The target is an N-terminal E2 ubiquitin-conjugating enzyme from Opisthokonta, possibly a single domain of it.

Target sequence: MAFDLVRKRLTKELKLLTENPTPGIRVVDDFSDMRKIRIDMEGASGTLYDGEQYQLLFKFSDQYPFDSPQVTFIGSNIPLHPHIYSNGHICLSILTDDWSPALSINAVCLSILSMLSSCKDKSRPPDNDWYVRTASSDPKKTRWWYHDDAV

Starting binder sequence: QLSREEKKKLLQELIERVLREFGPDSKFLKNFVSWLRKVMNKPNLNDEDLRDAFRVYYDFMLDDDESFDDFYDRVVNQ

The predicted pose of the binder on its target:
């Protein structure tokens, strides 16, 4: 079955993450549906996001890891950041054009934490209202202009 | 250590192994081979790129007690 290969890869990733936890990252799913994995994220000490709690949703196609995961913030507490839209969509190049099959759930989480930790001014993207009203629910369908200064 | 041509040869051999393992008509196979060809053709193909390619293969094909490091050492040192 096509998703069985994806499940094998995800099982290995999740085992490593559970056995060797990354600070600020916790898998909160019961693994009943490995197509959708929820991850808690805590903002790093000494940053603008110190002690803030967020949840990410990862969605995987049957072509993962050759197809990137769909990754969004979910729930009522979405980080205020120039590259994070109020609907939870994340402007980060490794989620689209710079995705590599050698990346992982952990690598994505670390990249997002790094993006948050480098922030000097909490704000929404300038086009937030327009984007939220017009965007697909799938952030991978968005063609973004990426800025190197955030990451 | 490994030259660019030696790295490309190892990646070509990996492509041939993947084609043998997964069968010719899988979309998964086509995506895997397509990615491996992109790696092989990188202008600045480095040791990390080679290692990443074999790690992705290792994650799918090997469920045994051999560590990735031991596997990779066998592949590159023959």
């Amino acid at each position: 079955m096509a998703f069985d290969l994806v499940r094998k890869r995800l099982t290995k990733e999740l085992k490593l993450l559970t056995e060797n936890p990354t600070p600020g990252i916790r898998v909160v799913d019961d693994f009943s549906d490995m197509r959708k994995i929820r991850i808690d994220m805590e903002g790093a000490s000494g940053t603008l996001y110190d002690g803030e709690q967020y949840q990410l949703l990862f969605k995987f196609s049957d072509q993962y890891p050759f197809d990137s995961p769909q990754v969004t913030f979910i729930g009522s507490n979405i980080p205020l950041h120039p590259h994070i839209y109020s609907n939870g969509h994340i402007c980060l190049s490794i989620l689209t054009d710079d995705w590599s099959p050698a990346l992982s759930i952990n690598a994505v989480c670390l990249s997002i934490l790094s993006m948050l930790s480098s922030c000097k001014d909490k704000s929404r993207p300038p086009d937030n209202d327009w984007y939220v009203r017009t965007a697909s629910s799938d952030p991978k369908k968005t063609r973004w202009w990426y800025h190197d200064d955030a990451v | 250590q490994l030259s660019r041509e030696e790295k490309k040869k190892l990646l070509q051999e990996l492509i041939e192994r993947v084609l043998r393992e997964f069968g010719p008509d899988s979309k998964f196979l086509k995506n895997f081979v397509s990615w491996l060809r992109k790696v092989m053709n990188k202008p600045n193909l480095n040791d990390e790129d080679l290692r990443d390619a074999f790690r992705v293969y290792y994650d799918f094909m090997l469920d045994d007690d051999e560590s990735f490091d031991d596997f990779y050492d066998r592949v590159v040192n023959q």

All structures and binding effects described here are computed predictions, not measurements.

## Variant 1: Asp25Tyr

With Asp25Tyr in the binder, the predicted complex stays about as strong as before. The loop aspartate has no steady target contact, while tyrosine reaches target Leu5. The added packing brings no clear benefit, and the starting design remains the current lead.

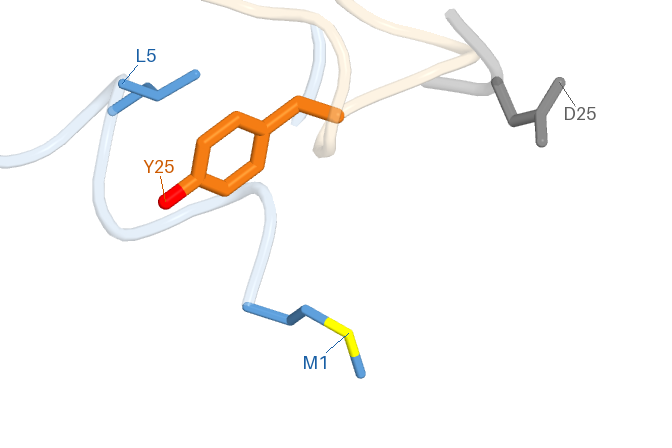
Asp25Tyr near target Met1 and Leu5, with the old binder laid onto the new pose: old side chain gray, new one orange, target residues blue. Dashes in these pictures mark polar contacts in a single prediction; the description keeps to bonds found in a majority of the models.

## Variant 2: Trp35Ile

Trp35Ile in the binder is expected to lower affinity for the target. Trp35, in helix 2, rests on target Phe66 and Pro101, and the variant cannot be placed reliably. Isoleucine probably lacks the reach and flat surface to cover both rings. Trp35 stays.

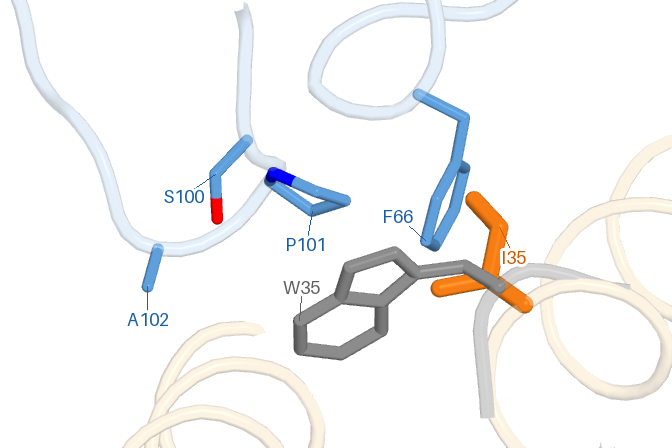
Trp35Ile beside target Phe66, Ser100, Pro101 and Ala102.

## Variant 3: Phe28Lys

Note on Phe28Lys: predicted binding goes down. Binder Phe28, in helix 2, packs against target Leu5 and Phe66 and makes a backbone hydrogen bond to Gln63. Lysine leaves the pose uncertain, plausibly because a flexible, charged chain covers these nonpolar residues poorly. The mutation is dropped.

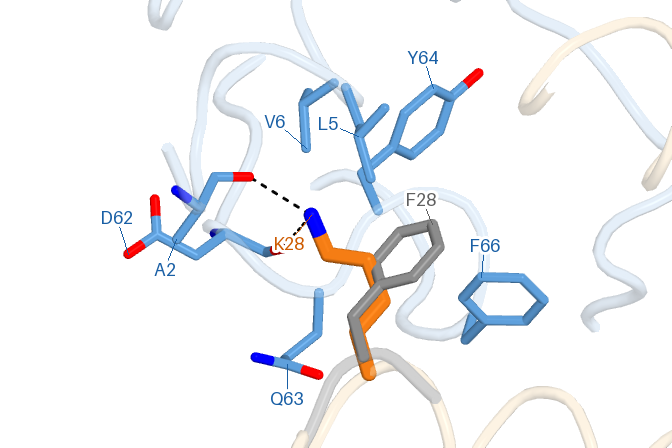
Phe28Lys among target Leu5, Gln63, Phe66 and their neighbors.

## Variant 4: Phe32Leu, Phe60Lys

Owing to Phe32Leu and Phe60Lys, the modelled complex weakens. Binder Phe32 (helix 2) touches target Phe66, and Phe60 (helix 3) lies against target Leu5, Arg9, Pro65 and Phe66. No dependable pose emerges. Putting a positive charge on a nonpolar patch beside Arg9 is a likely cost, but the effects cannot be separated. Neither mutation is kept.

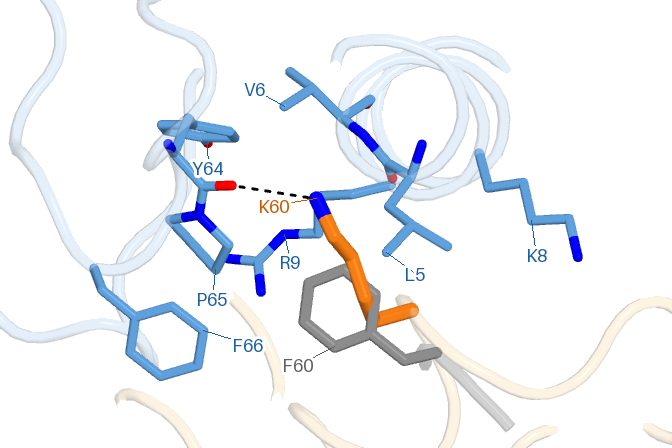
Phe60Lys facing target Leu5, Arg9, Pro65 and Phe66.

## Variant 5: Phe28Tyr, Arg55Lys

Phe28Tyr and Arg55Lys in the binder are expected to raise affinity for the target. Tyr28 keeps the packing on target Leu5 and Phe66, extends it to Val6, Asp62, Gln63 and Tyr64, and hydrogen-bonds to the Tyr64 backbone. Binder residue 55 has no steady contact in either form. Tyrosine's hydroxyl offers a plausible explanation, though it is not tested alone. This becomes the current lead.

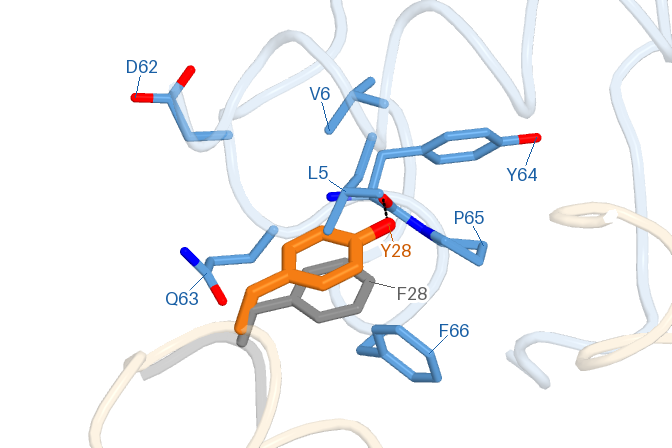
Phe28Tyr with target Leu5, Val6 and the stretch from Asp62 to Phe66.

## Variant 6: Glu5Lys, Tyr28Phe

Note on Glu5Lys with Tyr28Phe: predicted binding stays roughly put. Binder residue 5, in helix 1, makes no lasting contact before or after. Phe28 gives up the hydrogen bond to target Tyr64 and touches only Leu5 and Phe66. Tyrosine's extra contacts may therefore be worth little, or Lys5 may compensate. The current lead keeps Glu5 and Tyr28.

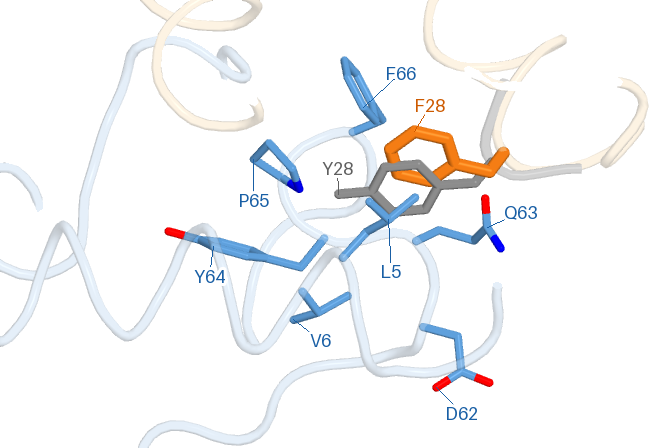
Tyr28Phe near target Leu5, Tyr64 and Phe66.

## Variant 7: Lys27Leu, Phe32Ile, Val56Ala

Owing to Lys27Leu, Phe32Ile and Val56Ala, the predicted complex weakens sharply. In the current lead, Lys27 (helix 2) lies on target Gln63, Phe32 on Phe66, and Val56 (helix 3) on Phe66, Pro101 and Ala102. The variant has no trustworthy pose. Shrinking two side chains around Phe66 may leave a gap, although no single mutation can be blamed. All are discarded.

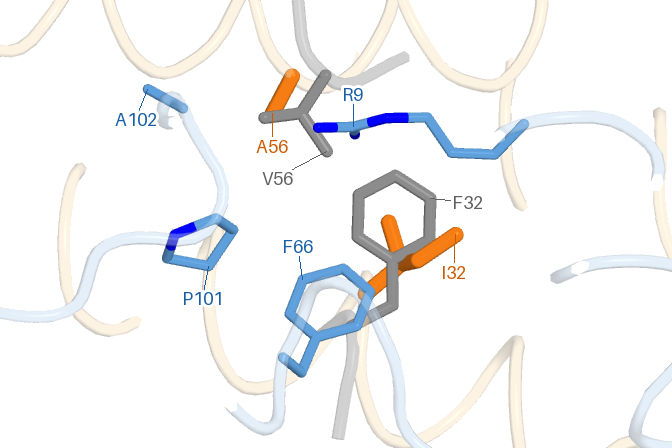
Val56Ala and Phe32Ile around target Phe66, Pro101 and Ala102.

## Variant 8: Val56Phe

Val56Phe in the binder is expected to lower affinity for the target greatly. Valine fits against target Phe66, Pro101 and Ala102, whereas phenylalanine leaves the binder's placement unresolved. Both are hydrophobic, so the ring is probably too large for the space. Val56 stays.

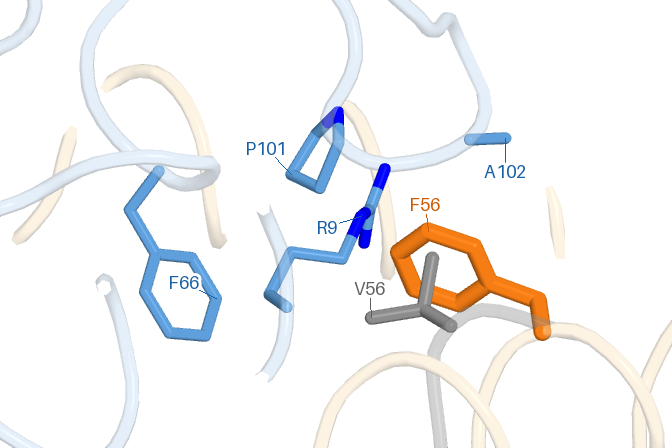
Val56Phe beside target Arg9, Phe66, Pro101 and Ala102.

## Variant 9: Phe60Trp

Note on Phe60Trp: computed binding goes down. Binder Phe60 sits against target Leu5, Pro65 and Phe66, and no reliable arrangement is found with tryptophan. The larger indole may crowd this patch. The mutation is not carried forward.

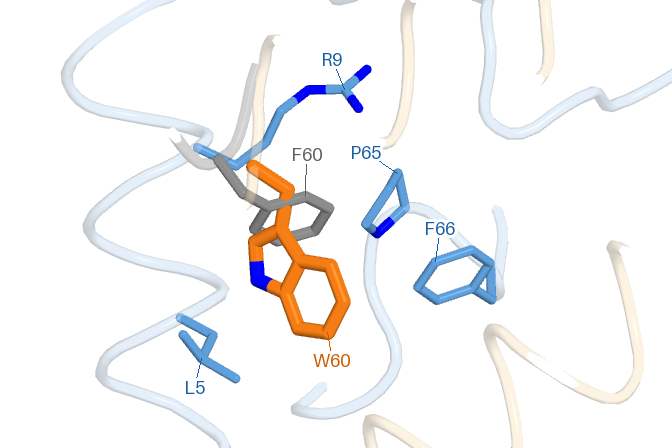
Phe60Trp facing target Leu5, Arg9, Pro65 and Phe66.

## Variant 10: Phe22Tyr, Tyr28Phe, Leu62Lys

Owing to Phe22Tyr, Tyr28Phe and Leu62Lys, the modelled complex weakens. Binder residue 22, in helix 1, loses its contact with target Leu5, and Phe28 again retains only Leu5 and Phe66. Loop residue 62, previously unengaged, forms a backbone hydrogen bond to target Lys12. Target Lys8 gains a backbone hydrogen bond from binder Phe60 and a salt bridge with binder Asp63. These additions apparently fail to offset the losses, and the current lead stands.

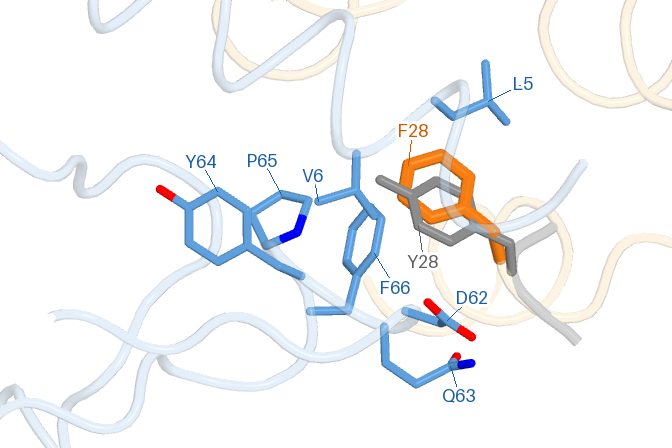
Tyr28Phe against target Leu5, Val6 and Asp62 through Phe66.

## Variant 11: Phe60Ile

Phe60Ile in the binder is expected to raise affinity for the target. Isoleucine touches the same target residues, Leu5, Pro65 and Phe66. In the following binder loop, Leu62 gains a backbone hydrogen bond to target Lys12, while Asp63 and Asp64 form salt bridges with target Lys8 and Lys12, respectively. A more compact hydrophobic side chain may let this acidic loop settle against the lysines. This is now the current lead.

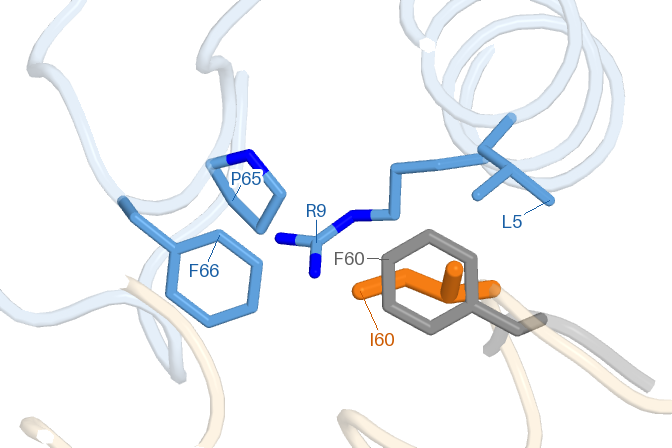
Phe60Ile near target Leu5, Arg9, Pro65 and Phe66.

## Variant 12: Phe32His, Val56Ala, Asp59Glu

Note on Phe32His, Val56Ala and Asp59Glu: predicted binding falls steeply. Binder Phe32 and Val56 both cover target Phe66, while Asp59 (helix 3) only grazes target Lys8, Arg9 and Lys12. The variant's pose is uncertain. A more polar ring and a shorter side chain plausibly erode the packing on Phe66, but individual contributions are unknown. None is kept.

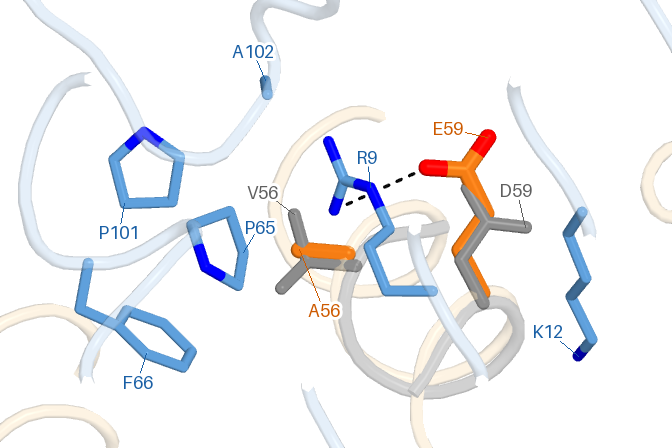
Val56Ala and Asp59Glu near target Arg9, Lys12, Phe66 and Pro101.

## Variant 13: Tyr28Glu, Ile60Gln

Owing to Tyr28Glu and Ile60Gln, the computed complex becomes much weaker. Both original binder side chains pack against target Leu5 and Phe66, and their replacements give no credible pose. Polar groups are costly to bury on such a surface, and Glu28 may also be repelled by target Asp62. The current lead is unchanged.

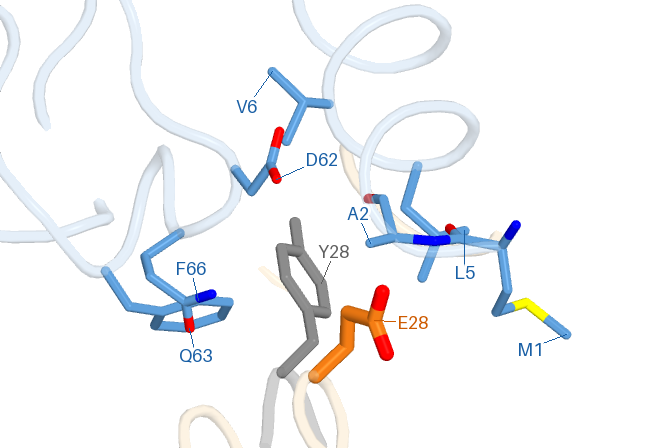
Tyr28Glu among target Leu5, Val6, Asp62, Gln63 and Phe66.

## Variant 14: Phe22Leu, Lys27Glu, Asn31Lys

Phe22Leu, Lys27Glu and Asn31Lys in the binder are expected to raise affinity for the target. Residue 22 leaves target Leu5, which binder Met61 now touches, and Glu27 only brushes target Gln63. In helix 2, Lys31 trades asparagine's hydrogen bond to Gln63 for packing, keeps the Phe66 contact and forms a salt bridge with target Asp67. That charge pair is an appealing explanation, though it is not isolated. All three enter the current lead.

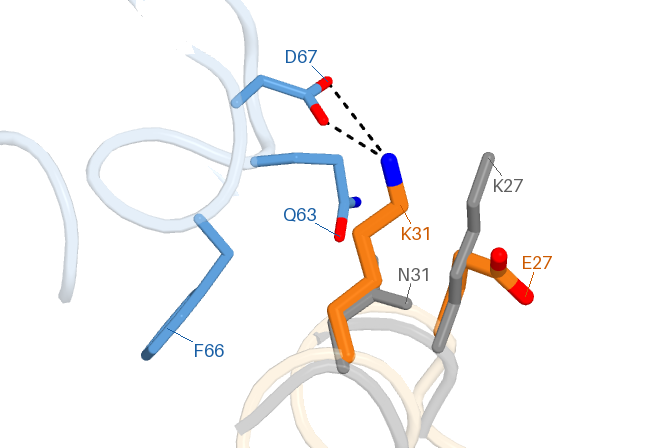
Asn31Lys and Lys27Glu beside target Gln63, Phe66 and Asp67.

## Variant 15: Gln1Gly, Tyr57Leu

Note on Gln1Gly with Tyr57Leu: predicted binding goes down. Neither the binder's N-terminal residue nor position 57 in helix 3 steadily touches the target, before or after. Binder Met61 loses its packing on target Leu5, but the contacts do not clearly explain the decline. Both mutations are dropped.

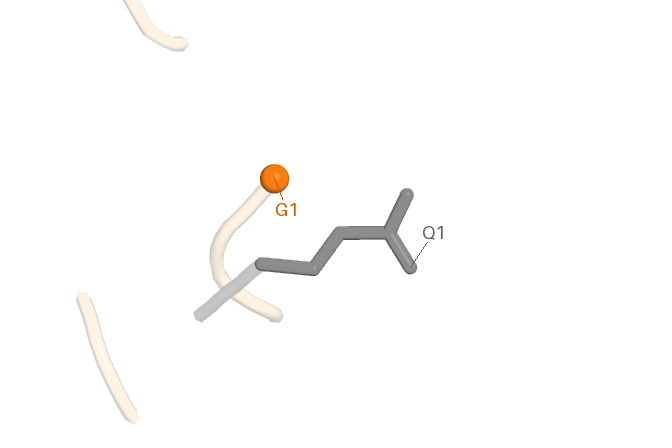
Gln1Gly, with no target residue close enough to draw.

## Variant 16: Pro24Gly, Asn41Ala

Owing to Pro24Gly and Asn41Ala, the modelled complex strengthens. Neither binder position, in a loop and in helix 2 respectively, has a steady target contact in either form. Elsewhere, binder Tyr28 gains a backbone hydrogen bond to target Gln63 but stops packing on Val6 and Tyr64. Binder Met61 exchanges its contact with target Leu5 for a backbone hydrogen bond to Lys8. The benefit is probably indirect, perhaps from a freer loop or a steadier helix. This becomes the current lead.

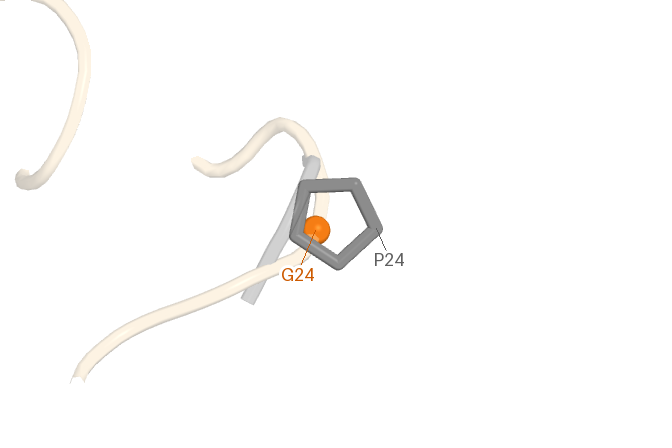
Pro24Gly, with no target residue near enough to show.

## Variant 17: Phe32Tyr, Ile60Arg

Phe32Tyr and Ile60Arg in the binder are expected to lower affinity for the target substantially. Tyr32 still touches target Phe66, but Arg60 abandons Pro65 and Phe66 and only skims Leu5 and Lys8. Binder Tyr28 loses its contact with target Asp62 and its hydrogen bonds to Gln63 and Tyr64. Binder Lys31 and Leu62 gain packing on target Asp67 and Lys8, respectively. Arginine on a nonpolar patch bordered by positive charges is the likelier culprit, though Tyr32 may contribute. Neither is kept.

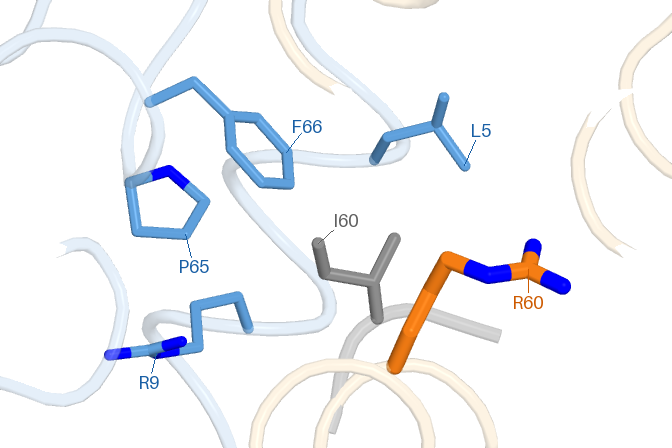
Ile60Arg facing target Leu5, Arg9, Pro65 and Phe66.

## Final design

Variant 16 is the best overall and is predicted to bind far better than the starting design. It carries Phe22Leu, Pro24Gly, Lys27Glu, Phe28Tyr, Asn31Lys, Asn41Ala, Arg55Lys and Phe60Ile.

Final binder sequence: QLSREEKKKLLQELIERVLRELGGDSEYLKKFVSWLRKVMAKPNLNDEDLRDAFKVYYDIMLDDDESFDDFYDRVVNQ

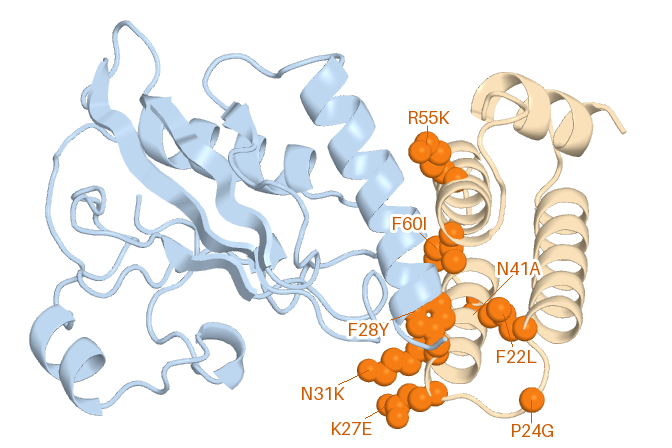
The final complex, with the target pale blue, the binder pale orange and side chains that differ from the start as orange spheres.

## What the predictions favor

The predictions favor closely fitted hydrophobic packing around target Phe66, extending to Leu5, Pro65, Pro101 and Ala102. In the binder, this means an aromatic residue at 28, tryptophan at 35, a small valine at 56 and a compact isoleucine at 60. Tyr28 adds a hydrogen bond to the target backbone, though its advantage over phenylalanine is uncertain. Phe32 is worth retaining, but its replacements are tested only in combination.

At the rim, the favored design pairs opposite charges: binder Lys31 with target Asp67, binder Asp63 with target Lys8, and binder Asp64 with target Lys12 and Lys15. The binder backbone at 58, 61 and 62 also hydrogen-bonds to target Lys8 or Lys12.

The predictions argue against charged or strongly polar side chains at binder positions 28 and 60, bulkier residues at 56 and 60, and shrinking Trp35. Both variants with alanine at 56 also fare poorly, although each carries other mutations.